The target is the probable Fe(2+)-trafficking protein: MQRIIFCEYEQRDTEGLDFVPYPGELGQKIFACIGKVGWAAWLVHQTMLINENRLSPRNPSHRAFLEEELNKFLFERRVAKPEGYIEPDA

The starting binder is a nanobody, numbered sequentially along its chain: EVQLVESGGGVVQPGGSLRLSCAASGFTTIPLMMYWYRQAAGIERELIASILGGGFPNYVDSVKGRFTISRDNSENTMYLQMNSLRAEDTGLYYCAALELLSPRRLTASVYWGQGTLVTVSS

Modelled complex:
Amino acid sequence: MQRIIFCEYEQRDTEGLDFVPYPGELGQKIFACIGKVGWAAWLVHQTMLINENRLSPRNPSHRAFLEEELNKFLFERRVAKPEGYIEPDA
Amino acid sequence: EVQLVESGGGVVQPGGSLRLSCAASGFTTIPLMMYWYRQAAGIERELIASILGGGFPNYVDSVKGRFTISRDNSENTMYLQMNSLRAEDTGLYYCAALELLSPRRLTASVYWGQGTLVTVSS
């Protein structure tokens, strides 16, 4: 049985993740509040951030930057919901 | 078909080390994320570490400084180096992988291995 949750990113009921995808309290929040599509969207965005900013996994401030961007992307960008960022479900 | 096969589990004394491997096959693309989870008896499966294809590991606090996750994309294999093992690290260790099936539709699938047992006992 698929787990259906209200995704804060997509602002609709959708299929949730089967697992906690990130450590700590933030990971629990993502598991409860972000669907599979929303998490995939973040991972694509994160890859873009890494490439455009030439982020290094060995730099603690770069890791902190990515976590801050994760919060902004998933939970703080409701007004900026991208019309062209996530294509409609065909 | 997609397969994830864990290996490297065993019995070790407290303070000891083990290196787990997760061999991945059957993916159409390199998995975007890979994870290690563990499950002790009577407890729900917990995330312990995760890693992107290009690096950027994350850990739960209980394993930081003791465990190191890594990936070799050329061999499609993920590793977990576990040092300074404690009795509470005992459990069945699972790898998982998230494959992005369509970047435009943002469809993804998650696959699980069968687990490898780690026992830390004195």
């Amino acid at each position: 049985m698929q787990r259906i949750i209200f995704c804060e990113y997509e602002q609709r009921d959708t299929e949730g993740l089967d697992f906690v995808p990130y450590p700590g309290e933030l990971g629990q929040k993502i598991f409860a509040c972000i669907g599979k599509v929303g998490w995939a969207a973040w991972l694509v965005h994160q890859t873009m951030l890494i490439n455009e900013n030439r982020l290094s996994p060995r730099n603690p401030s770069h890791r902190a930057f990515l976590e801050e961007e994760l919060n902004k992307f998933l939970f703080e960008r409701r007004v900026a919901k991208p019309e062209g960022y996530i294509e409609p479900d065909a | 078909e997609v397969q994830l096969v864990e290996s490297g589990g065993g019995v070790v004394q407290p303070g000891g080390s083990l290196r787990l491997s997760c061999a991945a096959s059957g993916f159409t693309t390199i998995p975007l994320m890979m994870y290690w989870y563990r499950q002790a008896a009577g407890i729900e499966r917990e995330l312990i570490a995760s890693i992107l294809g290009g690096g950027f590991p994350n850990y739960v606090d209980s394993v930081k400084g003791r465990f190191t996750i890594s990936r070799d994309n050329s061999e499609n294999t993920m590793y977990l180096q576990m040092n300074s093992l404690r009795a509470e690290d005992t459990g069945l260790y699972y790898c998982a992988a998230l494959e992005l099936l369509s970047p435009r539709r943002l469809t993804a699938s998650v696959y699980w291995g069968q687990g490898t047992l780690v026992t830390v006992s004195s």

All structures and binding outcomes described here are computed predictions, not measurements.

## Variant 1: Y35L

Tyr35, in the binder's CDR1, rests against target Phe19 and Pro21. With leucine here, the variant ranks level with the starting design, which remains the parent. Leu35 makes no lasting contact, and binder Met33 loses target Leu43. The contacts do not explain why these losses are tolerated.

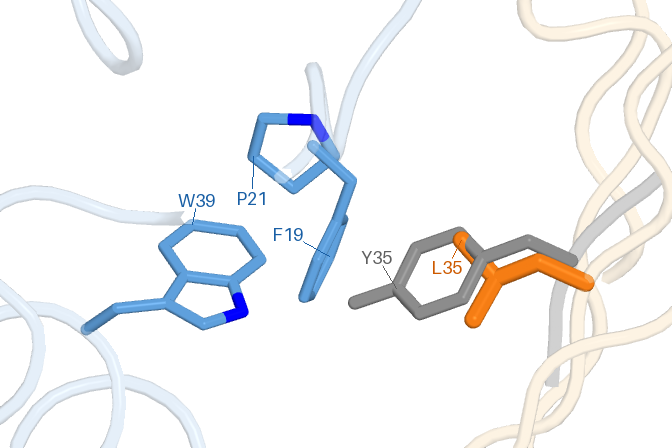
Y35L near target Phe19, Pro21 and Trp39, with the old side chain gray, the new one orange and target residues blue. In every panel, a dashed line is a polar contact in that particular model; only those that persist from model to model count as bonds in the text.

## Variant 2: L52F

Leu52 in CDR2 touches Gln46 on a target helix. The phenylalanine variant ranks higher and becomes the parent. Phe52 keeps Gln46 and adds Leu43, Thr47 and Ile50, so the ring probably helps by covering more of the helix face. Elsewhere, binder Leu47 reaches target Val20, and binder Asn58 hydrogen-bonds to target Tyr22.

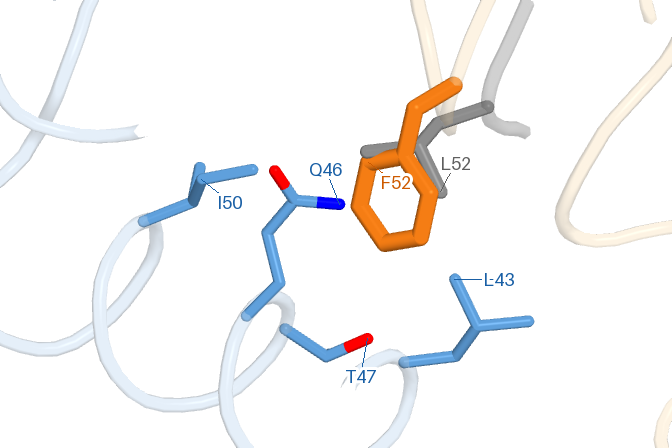
L52F beside target Leu43, Gln46, Thr47 and Ile50.

## Variant 3: M33L/F56W

Met33 in CDR1 contacts target Leu43, while Phe56 in CDR2 lies among target Ile50, Leu55, Ser56, Pro57 and Leu66. The variant outperforms the parent in silico, and both mutations are kept. Leu33 adds target Trp39, and Trp56 extends to His62 and Arg63, although the Leu47 and Asn58 interactions just gained are lost. Broader burial of nonpolar surface may explain the improvement, but neither mutation can be credited alone.

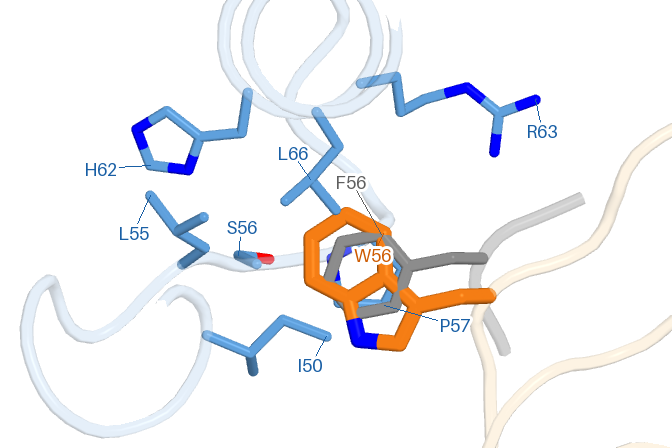
F56W among target Ile50, Leu55, Pro57, His62, Arg63 and Leu66.

## Variant 4: L98Y

Leu98 in CDR3 touches only target Leu43. Tyrosine is predicted to stabilize the complex and is carried forward. Tyr98 retains Leu43 and reaches Phe19 and Trp39, suggesting that a longer, flat side chain suits this aromatic part of the target.

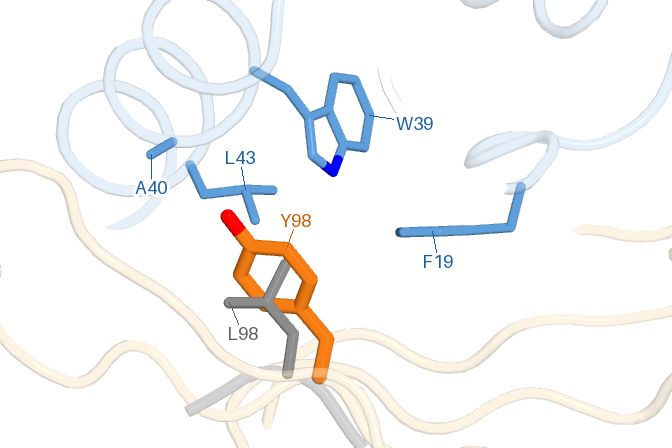
L98Y with target Phe19, Trp39, Ala40 and Leu43.

## Variant 5: F52N

Binder Phe52 spans target Leu43, Gln46, Thr47 and Ile50. The asparagine variant scores far below the parent and is dropped. Asn52 merely grazes Gln46 and Ile50. A short, polar amide probably cannot replace the nonpolar surface that the ring lays against the helix.

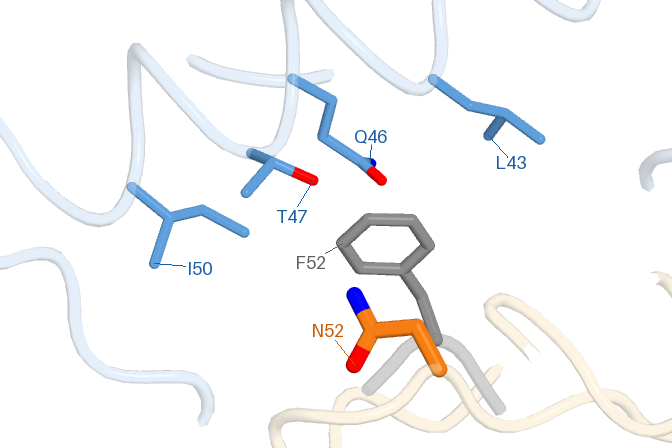
F52N facing target Leu43, Gln46, Thr47 and Ile50.

## Variant 6: S50V/G55I

In CDR2, Ser50 makes only glancing contact with target Pro23, as does Gly55 with target Pro57. This variant ranks higher and becomes the parent. Val50 now sits against Pro23, and Ile55 against target Pro57. Proline rings offer nonpolar surface that plausibly favors aliphatic partners, though the share of each mutation is unknown.

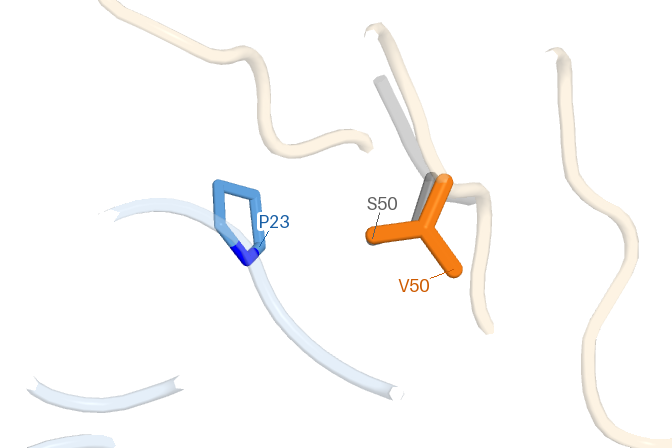
S50V next to target Pro23.

## Variant 7: Y35T/L106Q

Binder Tyr35 contacts target Phe19 and Pro21 and hydrogen-bonds to the Pro21 backbone. Leu106 in CDR3 covers target Val37, Ala40 and Ala41. Together the mutations are predicted to destabilize the complex greatly, so the parent stays. Thr35 only brushes Phe19, Gln106 keeps just Val37, and binder Leu33, Val50 and Ile55 each lose a contact. Weakening two patches at once may loosen the wider interface.

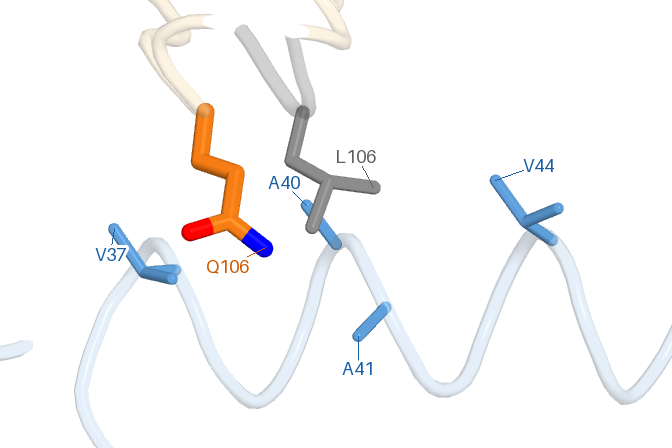
L106Q alongside target Val37, Ala40, Ala41 and Val44.

## Variant 8: L33F

Binder Leu33 lies against target Trp39 and Leu43. Phenylalanine ranks lower, and leucine is retained. Phe33 touches the same two residues, while binder Tyr98 and Trp112 gain contact with target Phe19, and Tyr98 hydrogen-bonds to the Ala40 backbone. These contacts do not account for the decline, though crowding by the larger ring is possible.

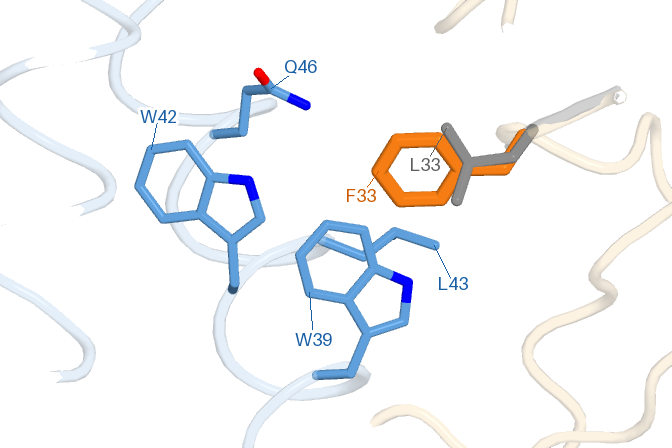
L33F near target Trp39, Trp42, Leu43 and Gln46.

## Variant 9: W56Q/P103G

Binder Trp56 nestles among target Ile50, Leu55, Ser56, Pro57, Arg63 and Leu66, whereas Pro103 in CDR3 scarcely reaches target Val44. The variant underperforms badly in silico and is set aside. It cannot be placed reliably on the target, so its contacts are unknown. Losing the large ring is a likely cause, but glycine may also make CDR3 more flexible.

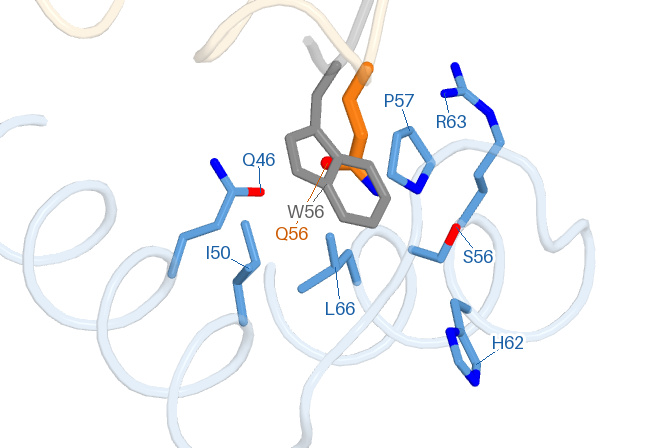
W56Q, with the variant laid onto the parent's pose, near target Ile50, Pro57, Arg63 and Leu66.

## Variant 10: Y98L

In the current parent, Tyr98 contacts target Trp39 and Leu43. The return to leucine scores below the parent, so tyrosine stays. Leu98 keeps only Leu43, and binder Leu47 loses target Val20, although binder Tyr37 and Trp112 gain Phe19. This agrees with variant 4 and suggests that reaching Trp39 matters.

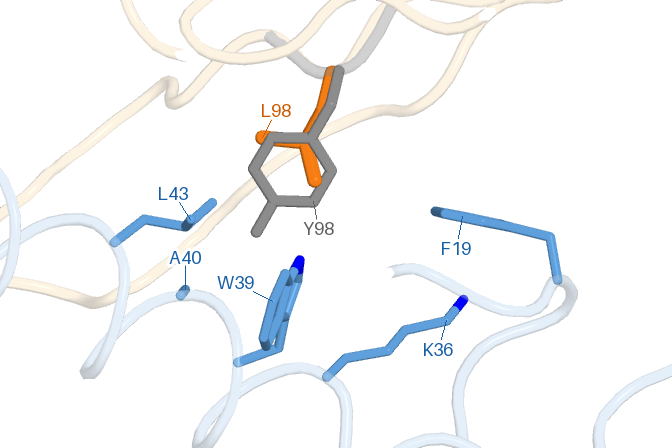
Y98L with target Phe19, Lys36, Trp39, Ala40 and Leu43.

## Variant 11: N58Q/L106I

Asn58 in CDR2 touches target Tyr22 and Pro23 and hydrogen-bonds to Arg63, while binder Leu106 covers Val37, Ala40 and Ala41. The variant ranks much lower, and neither mutation is kept. Gln58 hydrogen-bonds to Tyr22 instead, the backbone of binder Pro57 also loses its bond to Arg63, and Ile106 holds only Val37. Losing both bonds to Arg63 may be the main cost, but the pairing leaves that unproven.

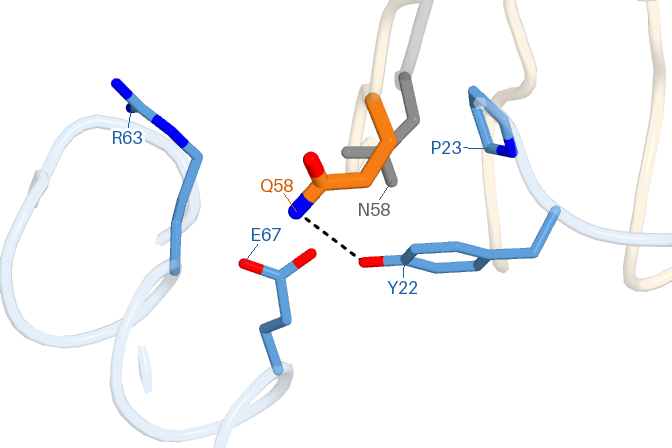
N58Q among target Tyr22, Pro23, Arg63 and Glu67.

## Variant 12: W56F/P57Q

Binder Trp56 occupies the patch around target Ile50, Leu55 and Leu66, and its neighbor Pro57 makes a backbone hydrogen bond to target Arg63. A large destabilization of the complex is predicted, and the parent is unchanged. The modelled arrangement is too uncertain to read contacts from. Because Phe56 sat on this patch in earlier designs, losing proline's backbone restraint may contribute, although P57Q is not tested alone.

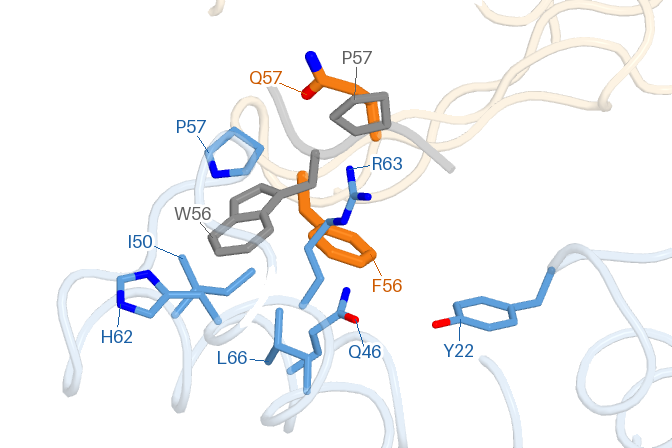
W56F/P57Q near target Tyr22, Ile50, Pro57, Arg63 and Leu66.

## Variant 13: L106G

Binder Leu106 lies over target Val37, Ala40 and Ala41, and glycine removes its side chain. The variant scores about even with the parent and is not adopted. Gly106 only skims Lys36, Val37 and Ala40, and binder Ile55 loses target Pro57. Either the leucine contributes little, or new contacts made by binder Trp56, Asn58 and Tyr98 compensate.

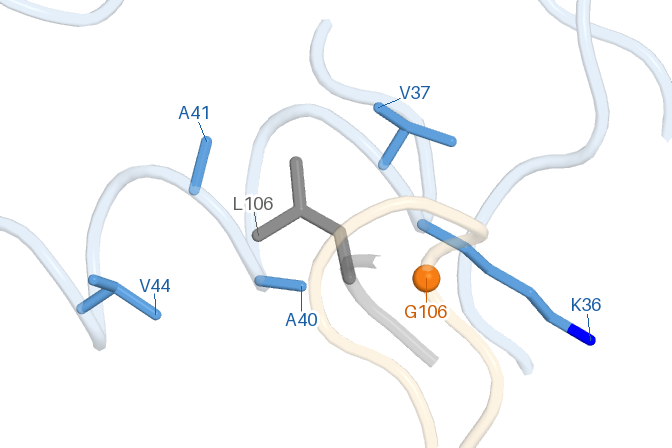
L106G beside target Lys36, Val37, Ala40, Ala41 and Val44.

## Variant 14: W56I/L106Y

Binder Trp56 contacts target Ile50, Leu55, Ser56, Pro57, Arg63 and Leu66, and Leu106 contacts Val37, Ala40 and Ala41. In silico, the variant underperforms by a wide margin and is discarded. Ile56 retains only Leu55, Ser56 and Leu66, while Tyr106 adds Val44. Binder Phe52 meets target Tyr22 but loses Leu43, Thr47 and Ile50. The tryptophan may therefore help seat CDR2, though an effect of Tyr106 cannot be excluded.

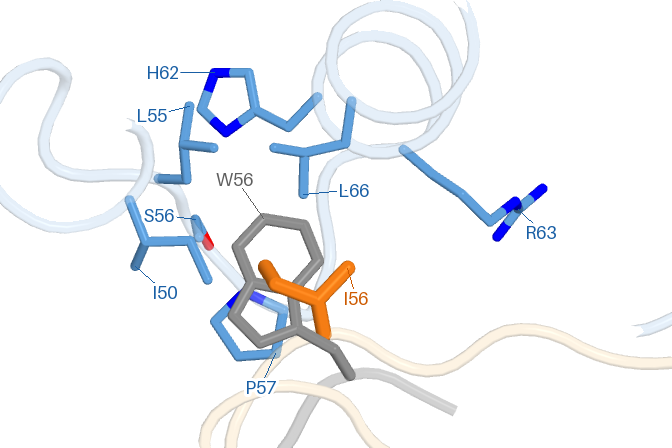
W56I among target Ile50, Leu55, Ser56, Pro57, Arg63 and Leu66.

## Variant 15: F52N

This mutation recurs in a parent that now carries Val50 and Ile55, with Phe52 still spanning target Leu43, Gln46, Thr47 and Ile50. The variant ranks lower, and phenylalanine remains. Asn52 is left with a faint contact to Gln46. The penalty is smaller than in variant 5, but again points to lost coverage of the helix.

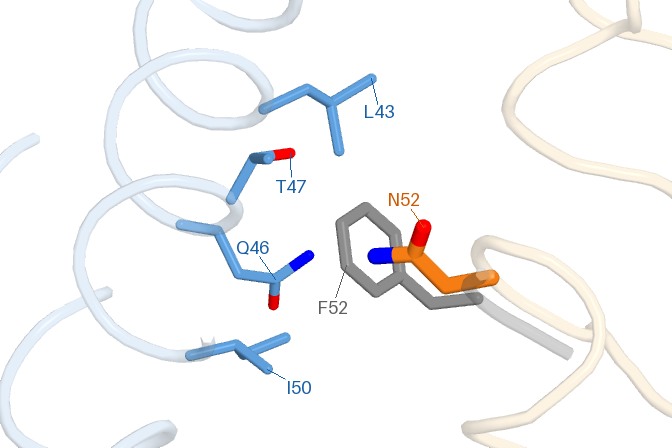
F52N alongside target Leu43, Gln46, Thr47 and Ile50.

## Variant 16: L106D

Aspartate puts a negative charge where binder Leu106 meets target Val37, Ala40 and Ala41. The variant scores below the parent and is not kept. Asp106 contacts Lys36 and Val37 but leaves both alanines, and binder Ile55 loses target Pro57. Since glycine is tolerated here, the cost probably comes from placing a charge beside nonpolar surface, even with a lysine nearby.

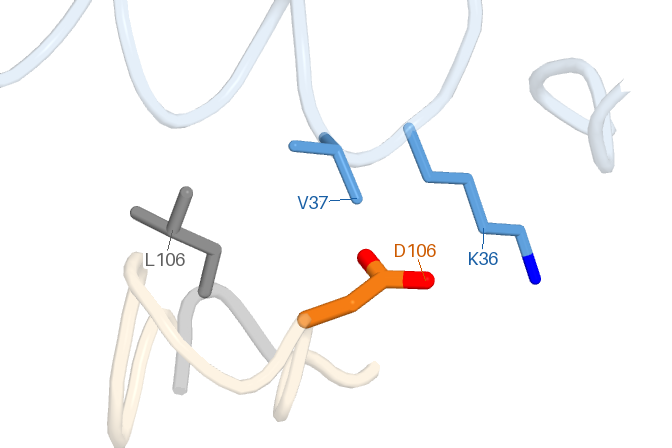
L106D, with the parent laid onto the variant's pose, near target Lys36 and Val37.

## What the target wants from a binder

The best design is variant 6, which carries M33L/S50V/L52F/G55I/F56W/L98Y and ranks far higher than the start, with a confidently predicted interface: EVQLVESGGGVVQPGGSLRLSCAASGFTTIPLLMYWYRQAAGIERELIAVIFGGIWPNYVDSVKGRFTISRDNSENTMYLQMNSLRAEDTGLYYCAAYELLSPRRLTASVYWGQGTLVTVSS

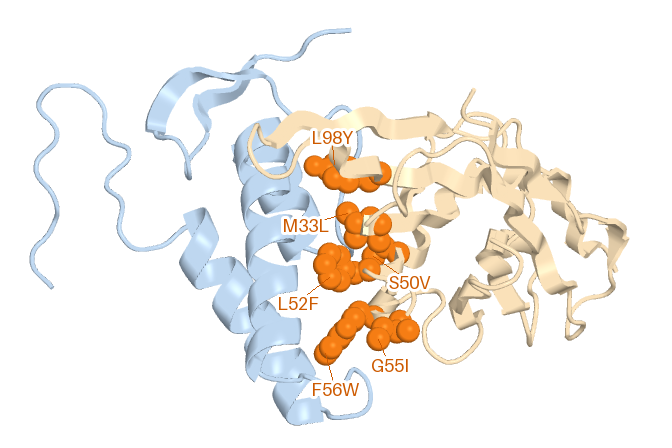
The final complex, with the target pale blue, the binder pale orange and side chains that differ from the start as orange spheres.

The predictions favor aromatic side chains on the target's largely nonpolar helical surface. The clearest cases are binder Phe52, along target Leu43 to Ile50, and Tyr98, against Trp39 and Leu43. Trp56 also appears important on the patch around Ile50, Leu55 and Leu66, although it is only ever changed alongside another residue.

Around these rings, the favored design has leucine at binder position 33 and the aliphatic Val50 and Ile55 facing target prolines. It keeps binder Pro57 and Asn58, which hydrogen-bond to target Arg63, and Tyr35 and Tyr37, which bond to the backbone of target Pro21 and Val20, respectively.

The predictions disfavor a small polar residue at 52, phenylalanine at 33, leucine at 98 and a negative charge at 106, even though that position tolerates having no side chain. Every paired change that removes Trp56 fares much worse, as do Y35T/L106Q and the seemingly conservative N58Q/L106I.